The target is a mycobacterial protein known as large secreted protein, possibly just one domain of it. Its site combines strand residues with loops rich in nonpolar side chains, and the binder is a nanobody.

Target sequence: MRTLLALTAAVLAVSTAPAASAETAVLPERPGGAGVVFTDNPAIVDPLPMRAESFSRVADDRAVAVHFTTGTPQCYGVHATVAETPETVTVDLRSGTLPEAVGQACILIAVAGTVDVPLQNPLGARQVLTAF

Starting nanobody: QVQLVESGGGLVQAGGSLRLSCTASGRTEDIKAMAWFRQAPGKERDRVSAIDVSSGTTWYHDSVKGRFTISRDNAKNTVYLQMNSLKPEDTAVYYCAASHTSSLSRFPGPFYWGQGTQVTVSS

Modelled complex:
Amino acid sequence: MRTLLALTAAVLAVSTAPAASAETAVLPERPGGAGVVFTDNPAIVDPLPMRAESFSRVADDRAVAVHFTTGTPQCYGVHATVAETPETVTVDLRSGTLPEAVGQACILIAVAGTVDVPLQNPLGARQVLTAF
Amino acid sequence: QVQLVESGGGLVQAGGSLRLSCTASGRTEDIKAMAWFRQAPGKERDRVSAIDVSSGTTWYHDSVKGRFTISRDNAKNTVYLQMNSLKPEDTAVYYCAASHTSSLSRFPGPFYWGQGTQVTVSS
């Protein structure tokens, strides 16, 4: 006689909270500049949305160089993510304090910056957008 | 979605005064702080003064304390910089800036910039 232990599978209800509404805008293409090069940093503290200003193509078409204005790279960092569709690439750019700079006095100057943001697919003819 | 337009720059003799204005238009509801930056040739773009839109708290660079006053007209979405006792060292392009953050210590870079207005102080 088979003893069936009924395992009640707890259905994890994935709550799909509505994503906070974010606005997007077309990110204009501009020639790459002499801006300060930032490296993407997912560990920045208190990240806030930052509107990207422009982008440039890179040689292998598998990234975009995203241009912005923020504080000095000694105290501040950026974190960029992308959402890709067949028609669009949407850049979500954040700025925040470097973990090692928390509690430091930082020079309050603005610098022109750039960060290379990798893509899963070549950019091609897709439109580039900025979230903010 | 936000545009900032500066006005009020010009040529003035040392010891004189100027008042800069910056008017925000478009989607201004998300602006939490406004600031003035300045950039002289060969120099970095430094923050001169800032104001928290909601509390009215102000900040001044030490080089301008007591001479410059930032203020805001709530009804007009306009920020002002009253510049008194001007010195040749104050010669720069002055930029209006706006940010989504209300923390003046975390104003690392505005989301929006004006085009700038030239201030020239002759000796």
């Amino acid at each position: 006689m088979r003893t069936l232990l009924a395992l009640t599978a707890a259905v994890l209800a994935v709550s799909t909270a509505p994503a906070a509404s974010a606005e997007t805008a077309v990110l204009p293409e501009r020639p790459g500049g002499a801006g300060v090069v930032f490296t993407d940093n997912p560990a920045i503290v208190d990240p806030l949305p930052m509107r990207a200003e422009s982008f440039s193509r890179v040689a292998d078409d598998r990234a975009v160089a995203v241009h912005f204005t923020t504080g000095t790279p000694q105290c501040y960092g950026v974190h960029a993510t992308v959402a890709e569709t067949p028609e669009t690439v949407t850049v979500d750019l954040r700025s925040g304090t470097l973990p090692e700079a928390v509690g430091q006095a930082c020079i309050l100057i603005a610098v022109a910056g750039t960060v290379d943001v990798p893509l899963q697919n070549p950019l091609g003819a897709r439109q580039v957008l900025t979230a903010f | 979605q936000v545009q900032l337009v500066e006005s009020g720059g010009g040529l003035v003799q040392a010891g004189g005064s100027l008042r800069l204005s910056c008017t925000a238009s478009g989607r201004t509801e998300d602006i939490k702080a406004m600031a003035w930056f300045r950039q002289a040739p060969g120099k970095e773009r430094d923050r001169v003064s800032a104001i928290d839109v909601s509390s009215g708290t102000t900040w001044y660079h030490d080089s301008v304390k007591g001479r410059f006053t930032i203020s805001r007209d709530n009804a007009k979405n306009t920020v002002y910089l009253q510049m008194n006792s001007l010195k040749p060292e104050d010669t720069a392009v002055y930029y209006c800036a706006a940010s989504h953050t209300s923390s003046l210590s975390r104003f690392p870079g505005p989301f929006y910039w004006g085009q700038g207005t030239q201030v020239t102080v002759s000796s």

Residues are numbered sequentially along each chain, not by an antibody scheme. Every structure and binding outcome here is a prediction, with no laboratory measurement behind it.

At the start, the nanobody's framework holds the target's Leu108 to Ala110 loop, while its CDR3 loop reaches target Leu48 and Arg51. Substitutions are always in the nanobody, in CDR3 unless noted. Each variant is compared with the working design, the best so far.

Problem: What is the likely effect of Ser105 to Pro, Pro108 to Arg and Tyr112 to Phe? Ser105 grazes target Leu108, Pro108 lies lightly against target Gly71, Tyr76, Ile109 and Ala110, and Tyr112 rests on target Arg51.

Solution: Likely a loss in binding. No reliable pose emerges, so contacts cannot identify the cause.

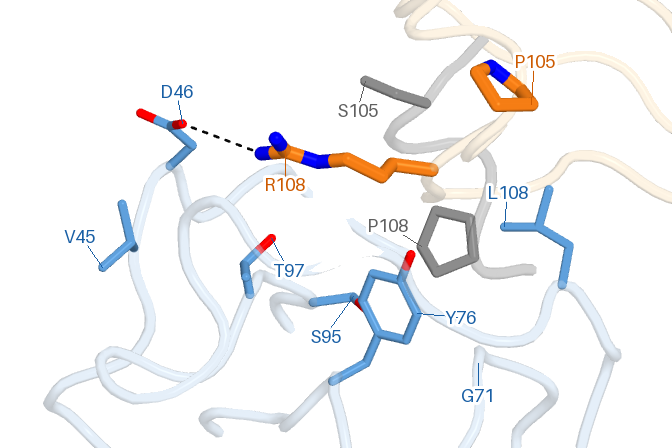
Pro108 to Arg and Ser105 to Pro near target Tyr76 and Leu108, with old side chains gray, new ones orange and target residues blue. These views use one predicted model apiece and draw its polar contacts as dashes; some don't hold up in repeat predictions, and the text doesn't count them.

Problem: Before ordering Thr101 to Ile with Phe111 to Met, should we expect better or worse binding? Thr101 sits against target Leu48, and Phe111 brushes target Pro49.

Solution: Neither; predicted binding is about the same. Ile101 keeps the Leu48 contact and Met111 reaches target Phe132, without evident benefit. The starting design stays.

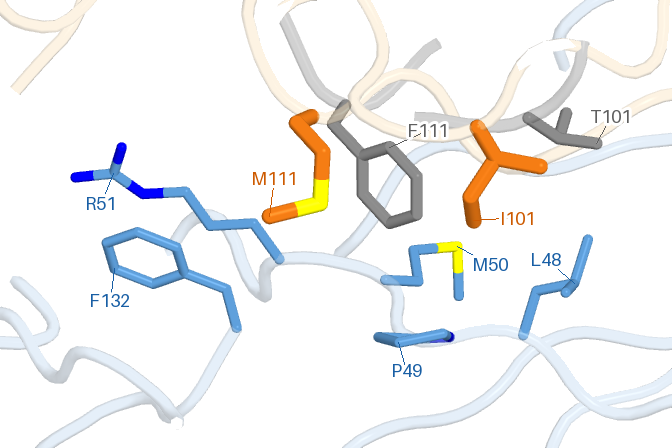
Phe111 to Met and Thr101 to Ile beside target Leu48, Pro49 and Phe132.

Problem: Do Asp30 to Ser in CDR1, Arg106 to Asp and Pro108 to Ala favour binding or disfavour it? Asp30 has no lasting target contact, Arg106 skims target Thr97, and Pro108 lies lightly by target Tyr76.

Solution: They are predicted to disfavour it. The pose is uncertain, and the charge reversal at 106 is only one suspect.

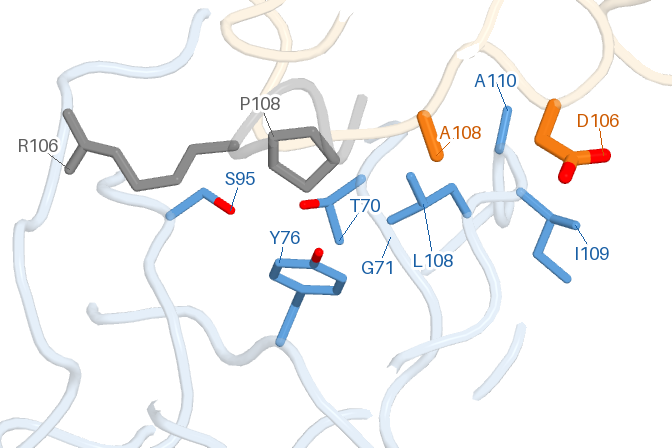
Pro108 to Ala and Arg106 to Asp near target Gly71 and Tyr76.

Problem: What should we expect from Trp59 to Phe in CDR2, Pro108 to Thr and Phe111 to Arg? Trp59 presses on target Leu108, while Pro108 and Phe111 only graze target Tyr76 and Pro49, respectively.

Solution: Likely weaker binding, with no dependable pose. A smaller ring at 59 may cover Leu108 less well, but that substitution is not tested alone.

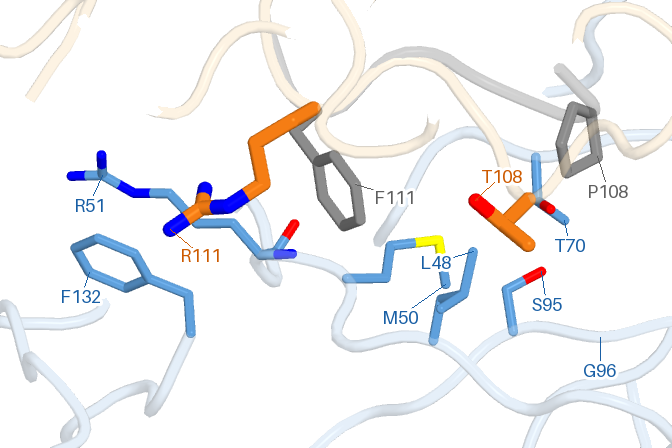
Pro108 to Thr and Phe111 to Arg, overlaid on the working design's pose, near target Met50 and Arg51.

Problem: Would a variant with Arg106 to Tyr and Tyr112 to Gln bind better or worse? The old residues brush target Thr97 and lean on target Arg51, respectively.

Solution: Neither, by prediction, so the working design stands. Tyr106 grazes target Tyr76 and Leu108, and Gln112 makes no steady contact. The ring at 112 seems dispensable here, unless Tyr106 compensates.

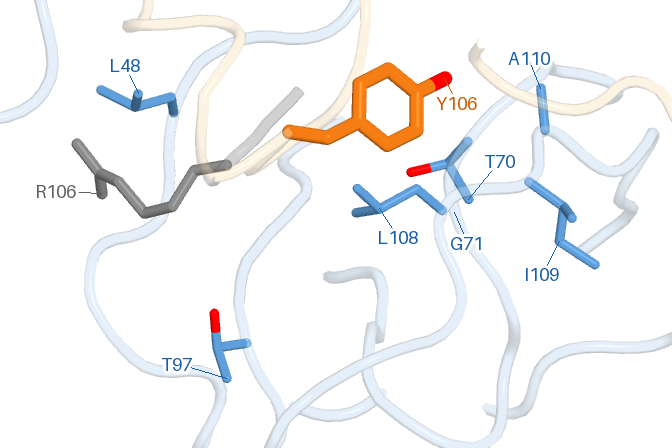
Arg106 to Tyr near target Thr97 and Leu108.

Problem: Do Ser105 to Pro and Pro108 to Tyr help or hinder binding? The old residues make light contact with target Leu108 and the patch around target Tyr76.

Solution: They are expected to hinder it, and no convincing pose forms. Both variants carrying Pro105 also enlarge residue 108, so either backbone restriction or crowding could be responsible.

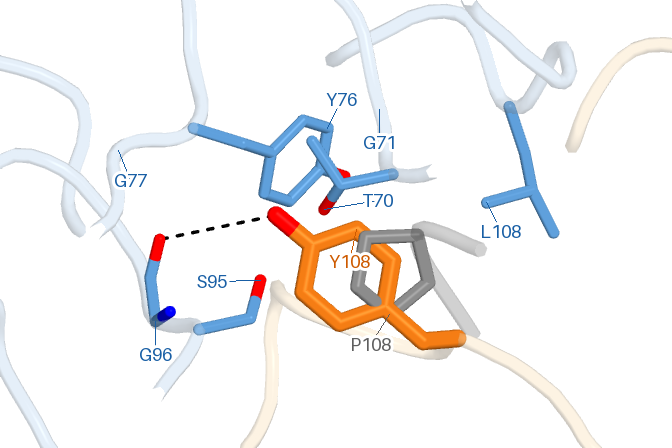
Pro108 to Tyr near target Gly71, Tyr76 and Ser95.

Problem: What is the likely effect of Thr101 to Ser, Arg106 to Asn and Phe111 to Ala? Thr101 rests on target Leu48, and the others skim target Thr97 and Pro49.

Solution: Likely a large gain, and this becomes the working design. The new residues touch lightly: Ser101 at target Leu48, Asn106 at Tyr76 and Thr97, and Ala111 at Met50. Elsewhere, the nanobody's Ser105 gains a backbone hydrogen bond to target Tyr76, and its Pro108 settles against target Ala110. Together, the smaller side chains may let CDR3 seat more closely.

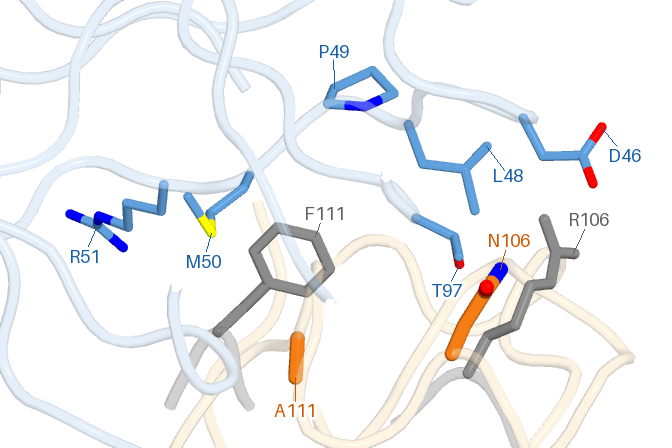
Arg106 to Asn and Phe111 to Ala near target Pro49, Met50 and Thr97.

Problem: If we order Gly109 to Asp, Pro110 to Asp and Tyr112 to Phe, is binding likely to rise or fall? Gly109 lies close to target Met50, Thr69 to Gly71, Tyr76 and Ser95. Pro110 rests on target Leu48 and Ser95, and Tyr112 grazes target Arg51 and Phe132.

Solution: Predicted binding falls sharply, with no reliable pose. Burying adjacent carboxylates against this largely uncharged surface is plausibly costly.

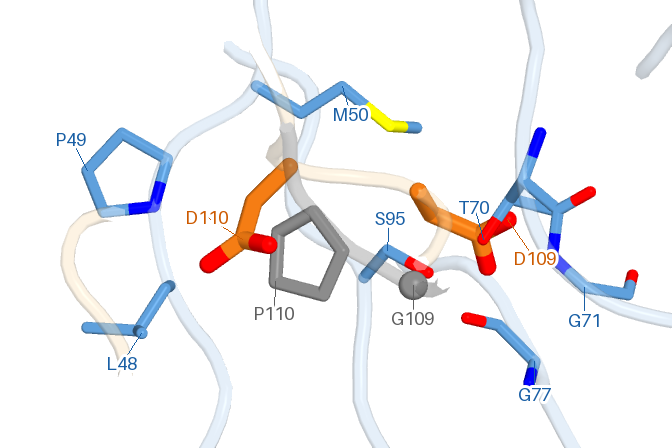
Pro110 to Asp and Gly109 to Asp, overlaid on the working design's pose, near target Leu48 and Ser95.

Problem: Do His100 to Leu and Phe107 to Asn favour binding or disfavour it? His100 brushes target Leu48, and Phe107 makes a backbone hydrogen bond to target Tyr76.

Solution: The prediction strongly disfavours them, and the pose is unresolved. One possibility is that small, polar asparagine cannot replace the nonpolar bulk at 107.

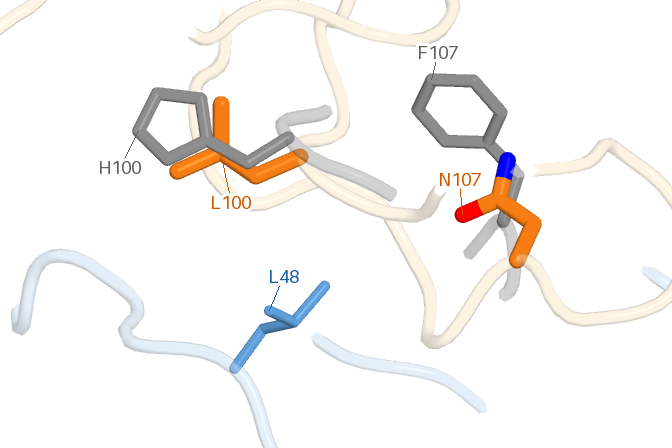
Phe107 to Asn and His100 to Leu, overlaid on the working design's pose, with target Leu48.

Problem: What is the likely result of His100 to Leu with Pro110 to Leu? His100 grazes target Leu48, while Pro110 sits against target Leu48 and Ser95.

Solution: Likely a gain, and both carry forward. The pose shifts: Leu100 lies against target Pro49 and Phe132, and Leu110 skims target Met50. The nanobody's Ala111 meets Phe132 and forms a backbone-to-backbone hydrogen bond with target Arg51, while its Phe107 reaches target Gly71. These gains apparently outweigh losing the Ser105 hydrogen bond and some Pro108 packing. Leu100's presence here also points to Asn107 as the previous variant's problem.

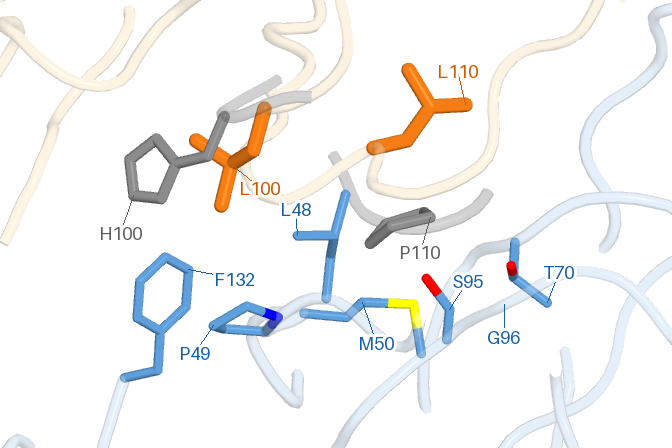
Pro110 to Leu and His100 to Leu beside target Pro49, Met50 and Phe132.

Problem: Would ordering Leu100 to Met with Phe107 to Tyr give a stronger or weaker binder? Leu100 contacts target Pro49 and Phe132, and Phe107 contacts target Gly71, Leu108 and Ile109.

Solution: A much weaker one is predicted. Met100 keeps only Pro49, and the nanobody's Ala111 also loses Phe132. Tyr107 lies on target Thr70, Gly71 and Tyr76, making a backbone hydrogen bond to the last, but leaves Leu108 and Ile109. Lost nonpolar packing may explain the drop.

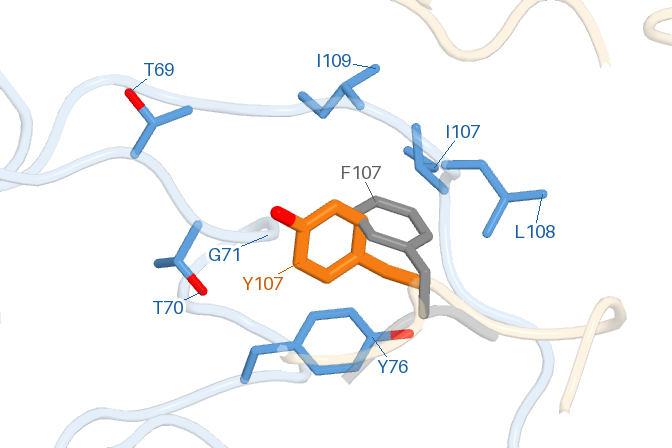
Phe107 to Tyr among target Thr70, Gly71, Tyr76 and Leu108.

Problem: Do Leu100 to Met and Pro108 to Tyr help or hinder? Leu100 spans target Pro49 and Phe132, and Pro108 rests on target Tyr76.

Solution: They hinder predicted binding greatly. Tyr108 spreads over target Asp46, Leu48, Tyr76, Ser95 and Gly96, but Met100 again misses Phe132. The nanobody's Ala111 loses both Phe132 and its bond to target Arg51. Wider contact at 108 does not seem to compensate.

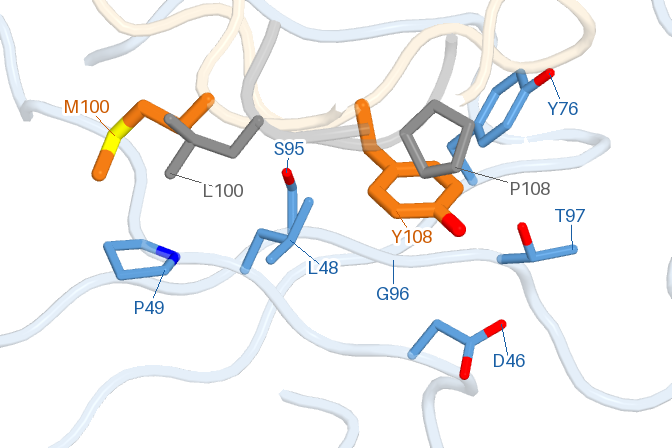
Pro108 to Tyr and Leu100 to Met near target Leu48, Pro49 and Tyr76.

Problem: What is the likely effect of Ser105 to His, Leu110 to Thr and Ala111 to Pro? Ser105 and Leu110 graze target Leu108 and Met50, respectively. Ala111 bonds to target Arg51's backbone and touches target Phe132.

Solution: Likely a large loss. In a shifted pose, His105 makes a backbone hydrogen bond to target Tyr76 and Thr110 meets target Leu48, but Pro111 merely brushes Met50. The nanobody's Phe107 and Tyr112 lose target Gly71 and Phe132, respectively. Proline has no backbone NH, which may explain the missing Arg51 bond.

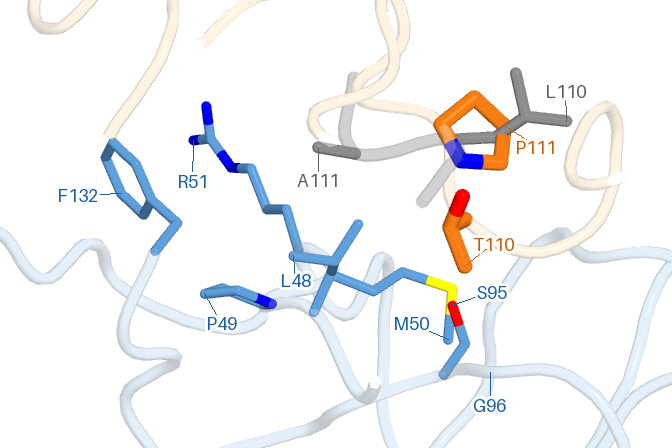
Ala111 to Pro and Leu110 to Thr near target Leu48, Met50 and Arg51.

Problem: Should we expect better or worse binding from Asp30 to Ser, Phe107 to Met and Pro108 to Ala? Asp30 has no steady target contact, Phe107 lies on target Gly71, Leu108 and Ile109, and Pro108 on target Tyr76.

Solution: Better, by prediction, and all three carry forward. Met107 fits against target Gly71, Tyr76, Leu108 and Ala110, with a backbone hydrogen bond to Tyr76. Ala108 only grazes Tyr76, Ser30 makes no lasting contact, and the nanobody's Gln1 gains hydrogen bonding to target Glu23. Flexible methionine may suit this hollow, though it is not tested alone. Ser30 and Ala108 fared worse earlier alongside Asp106, so context seems to matter.

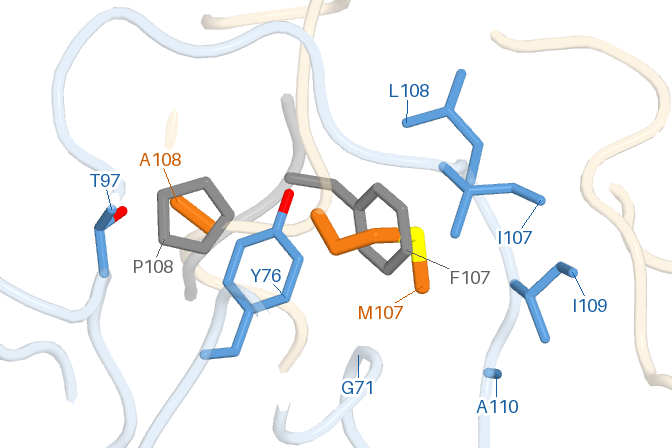
Phe107 to Met and Pro108 to Ala among target Gly71, Tyr76, Leu108 and Ala110.

Problem: Do Leu100 to Phe, Gly109 to Tyr and Ala111 to His favour binding or disfavour it? Leu100 contacts target Pro49 and Phe132, Gly109 skims target Leu48 and Ser95, and Ala111 pairs with target Arg51's backbone.

Solution: They are predicted to disfavour it strongly. Phe100 loses steady contact. Tyr109 and His111 both lie on target Leu48 and bond to the backbones of target Asp46 and Pro49, respectively. Despite further new hydrogen bonds, Arg51 loses its links to nanobody positions 2, 111 and 112. The added bulk probably displaces CDR3.

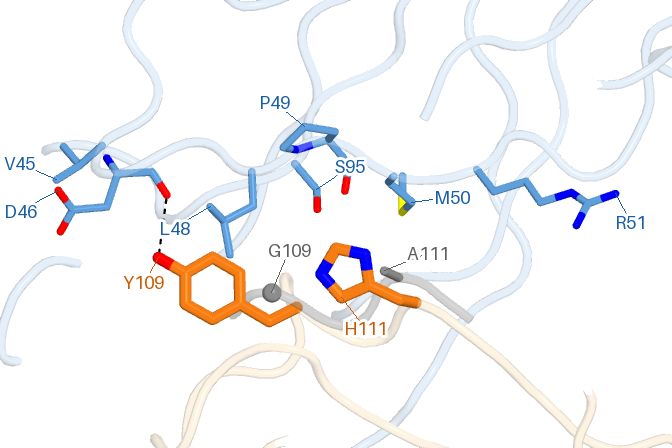
Ala111 to His and Gly109 to Tyr near target Asp46, Leu48 and Arg51.

The best design overall carries Ser30, Leu100, Ser101, Asn106, Met107, Ala108, Leu110 and Ala111. It is predicted to bind far better than the start, with a confidently modelled interface.

Final nanobody: QVQLVESGGGLVQAGGSLRLSCTASGRTESIKAMAWFRQAPGKERDRVSAIDVSSGTTWYHDSVKGRFTISRDNAKNTVYLQMNSLKPEDTAVYYCAASLSSSLSNMAGLAYWGQGTQVTVSS

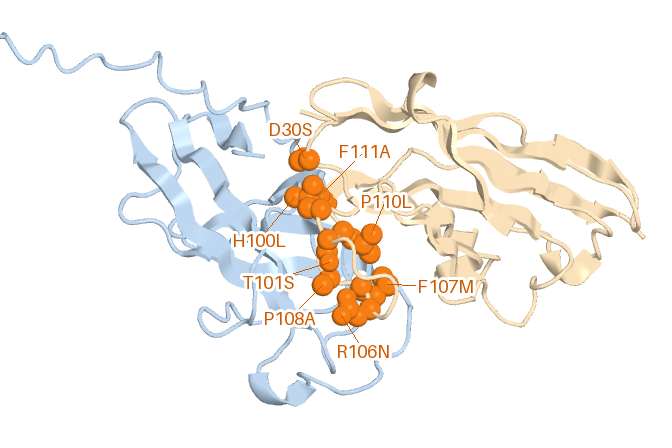
The final complex, with the target pale blue, the nanobody pale orange and side chains that differ from the start as orange spheres.

For this target, the predictions favour keeping the nanobody's Phe37, Glu44, Arg45, Arg47, Trp59 and Trp113 around target Leu108 to Ala110, with backbone pairing through Arg45 and Arg47. In CDR3, they favour leucine at 100 against target Pro49 and Phe132, flexible nonpolar methionine at 107 between target Tyr76 and Leu108, and small alanine at 111, whose backbone pairs with target Arg51. Positions 108 and 109 appear best kept small.

They argue against variants with bulky residues at 108 or 109, acidic ones at 109 and 110, asparagine or tyrosine at 107, methionine or phenylalanine at 100, and proline at 105 or 111. Because substitutions come in groups, these preferences are inferences.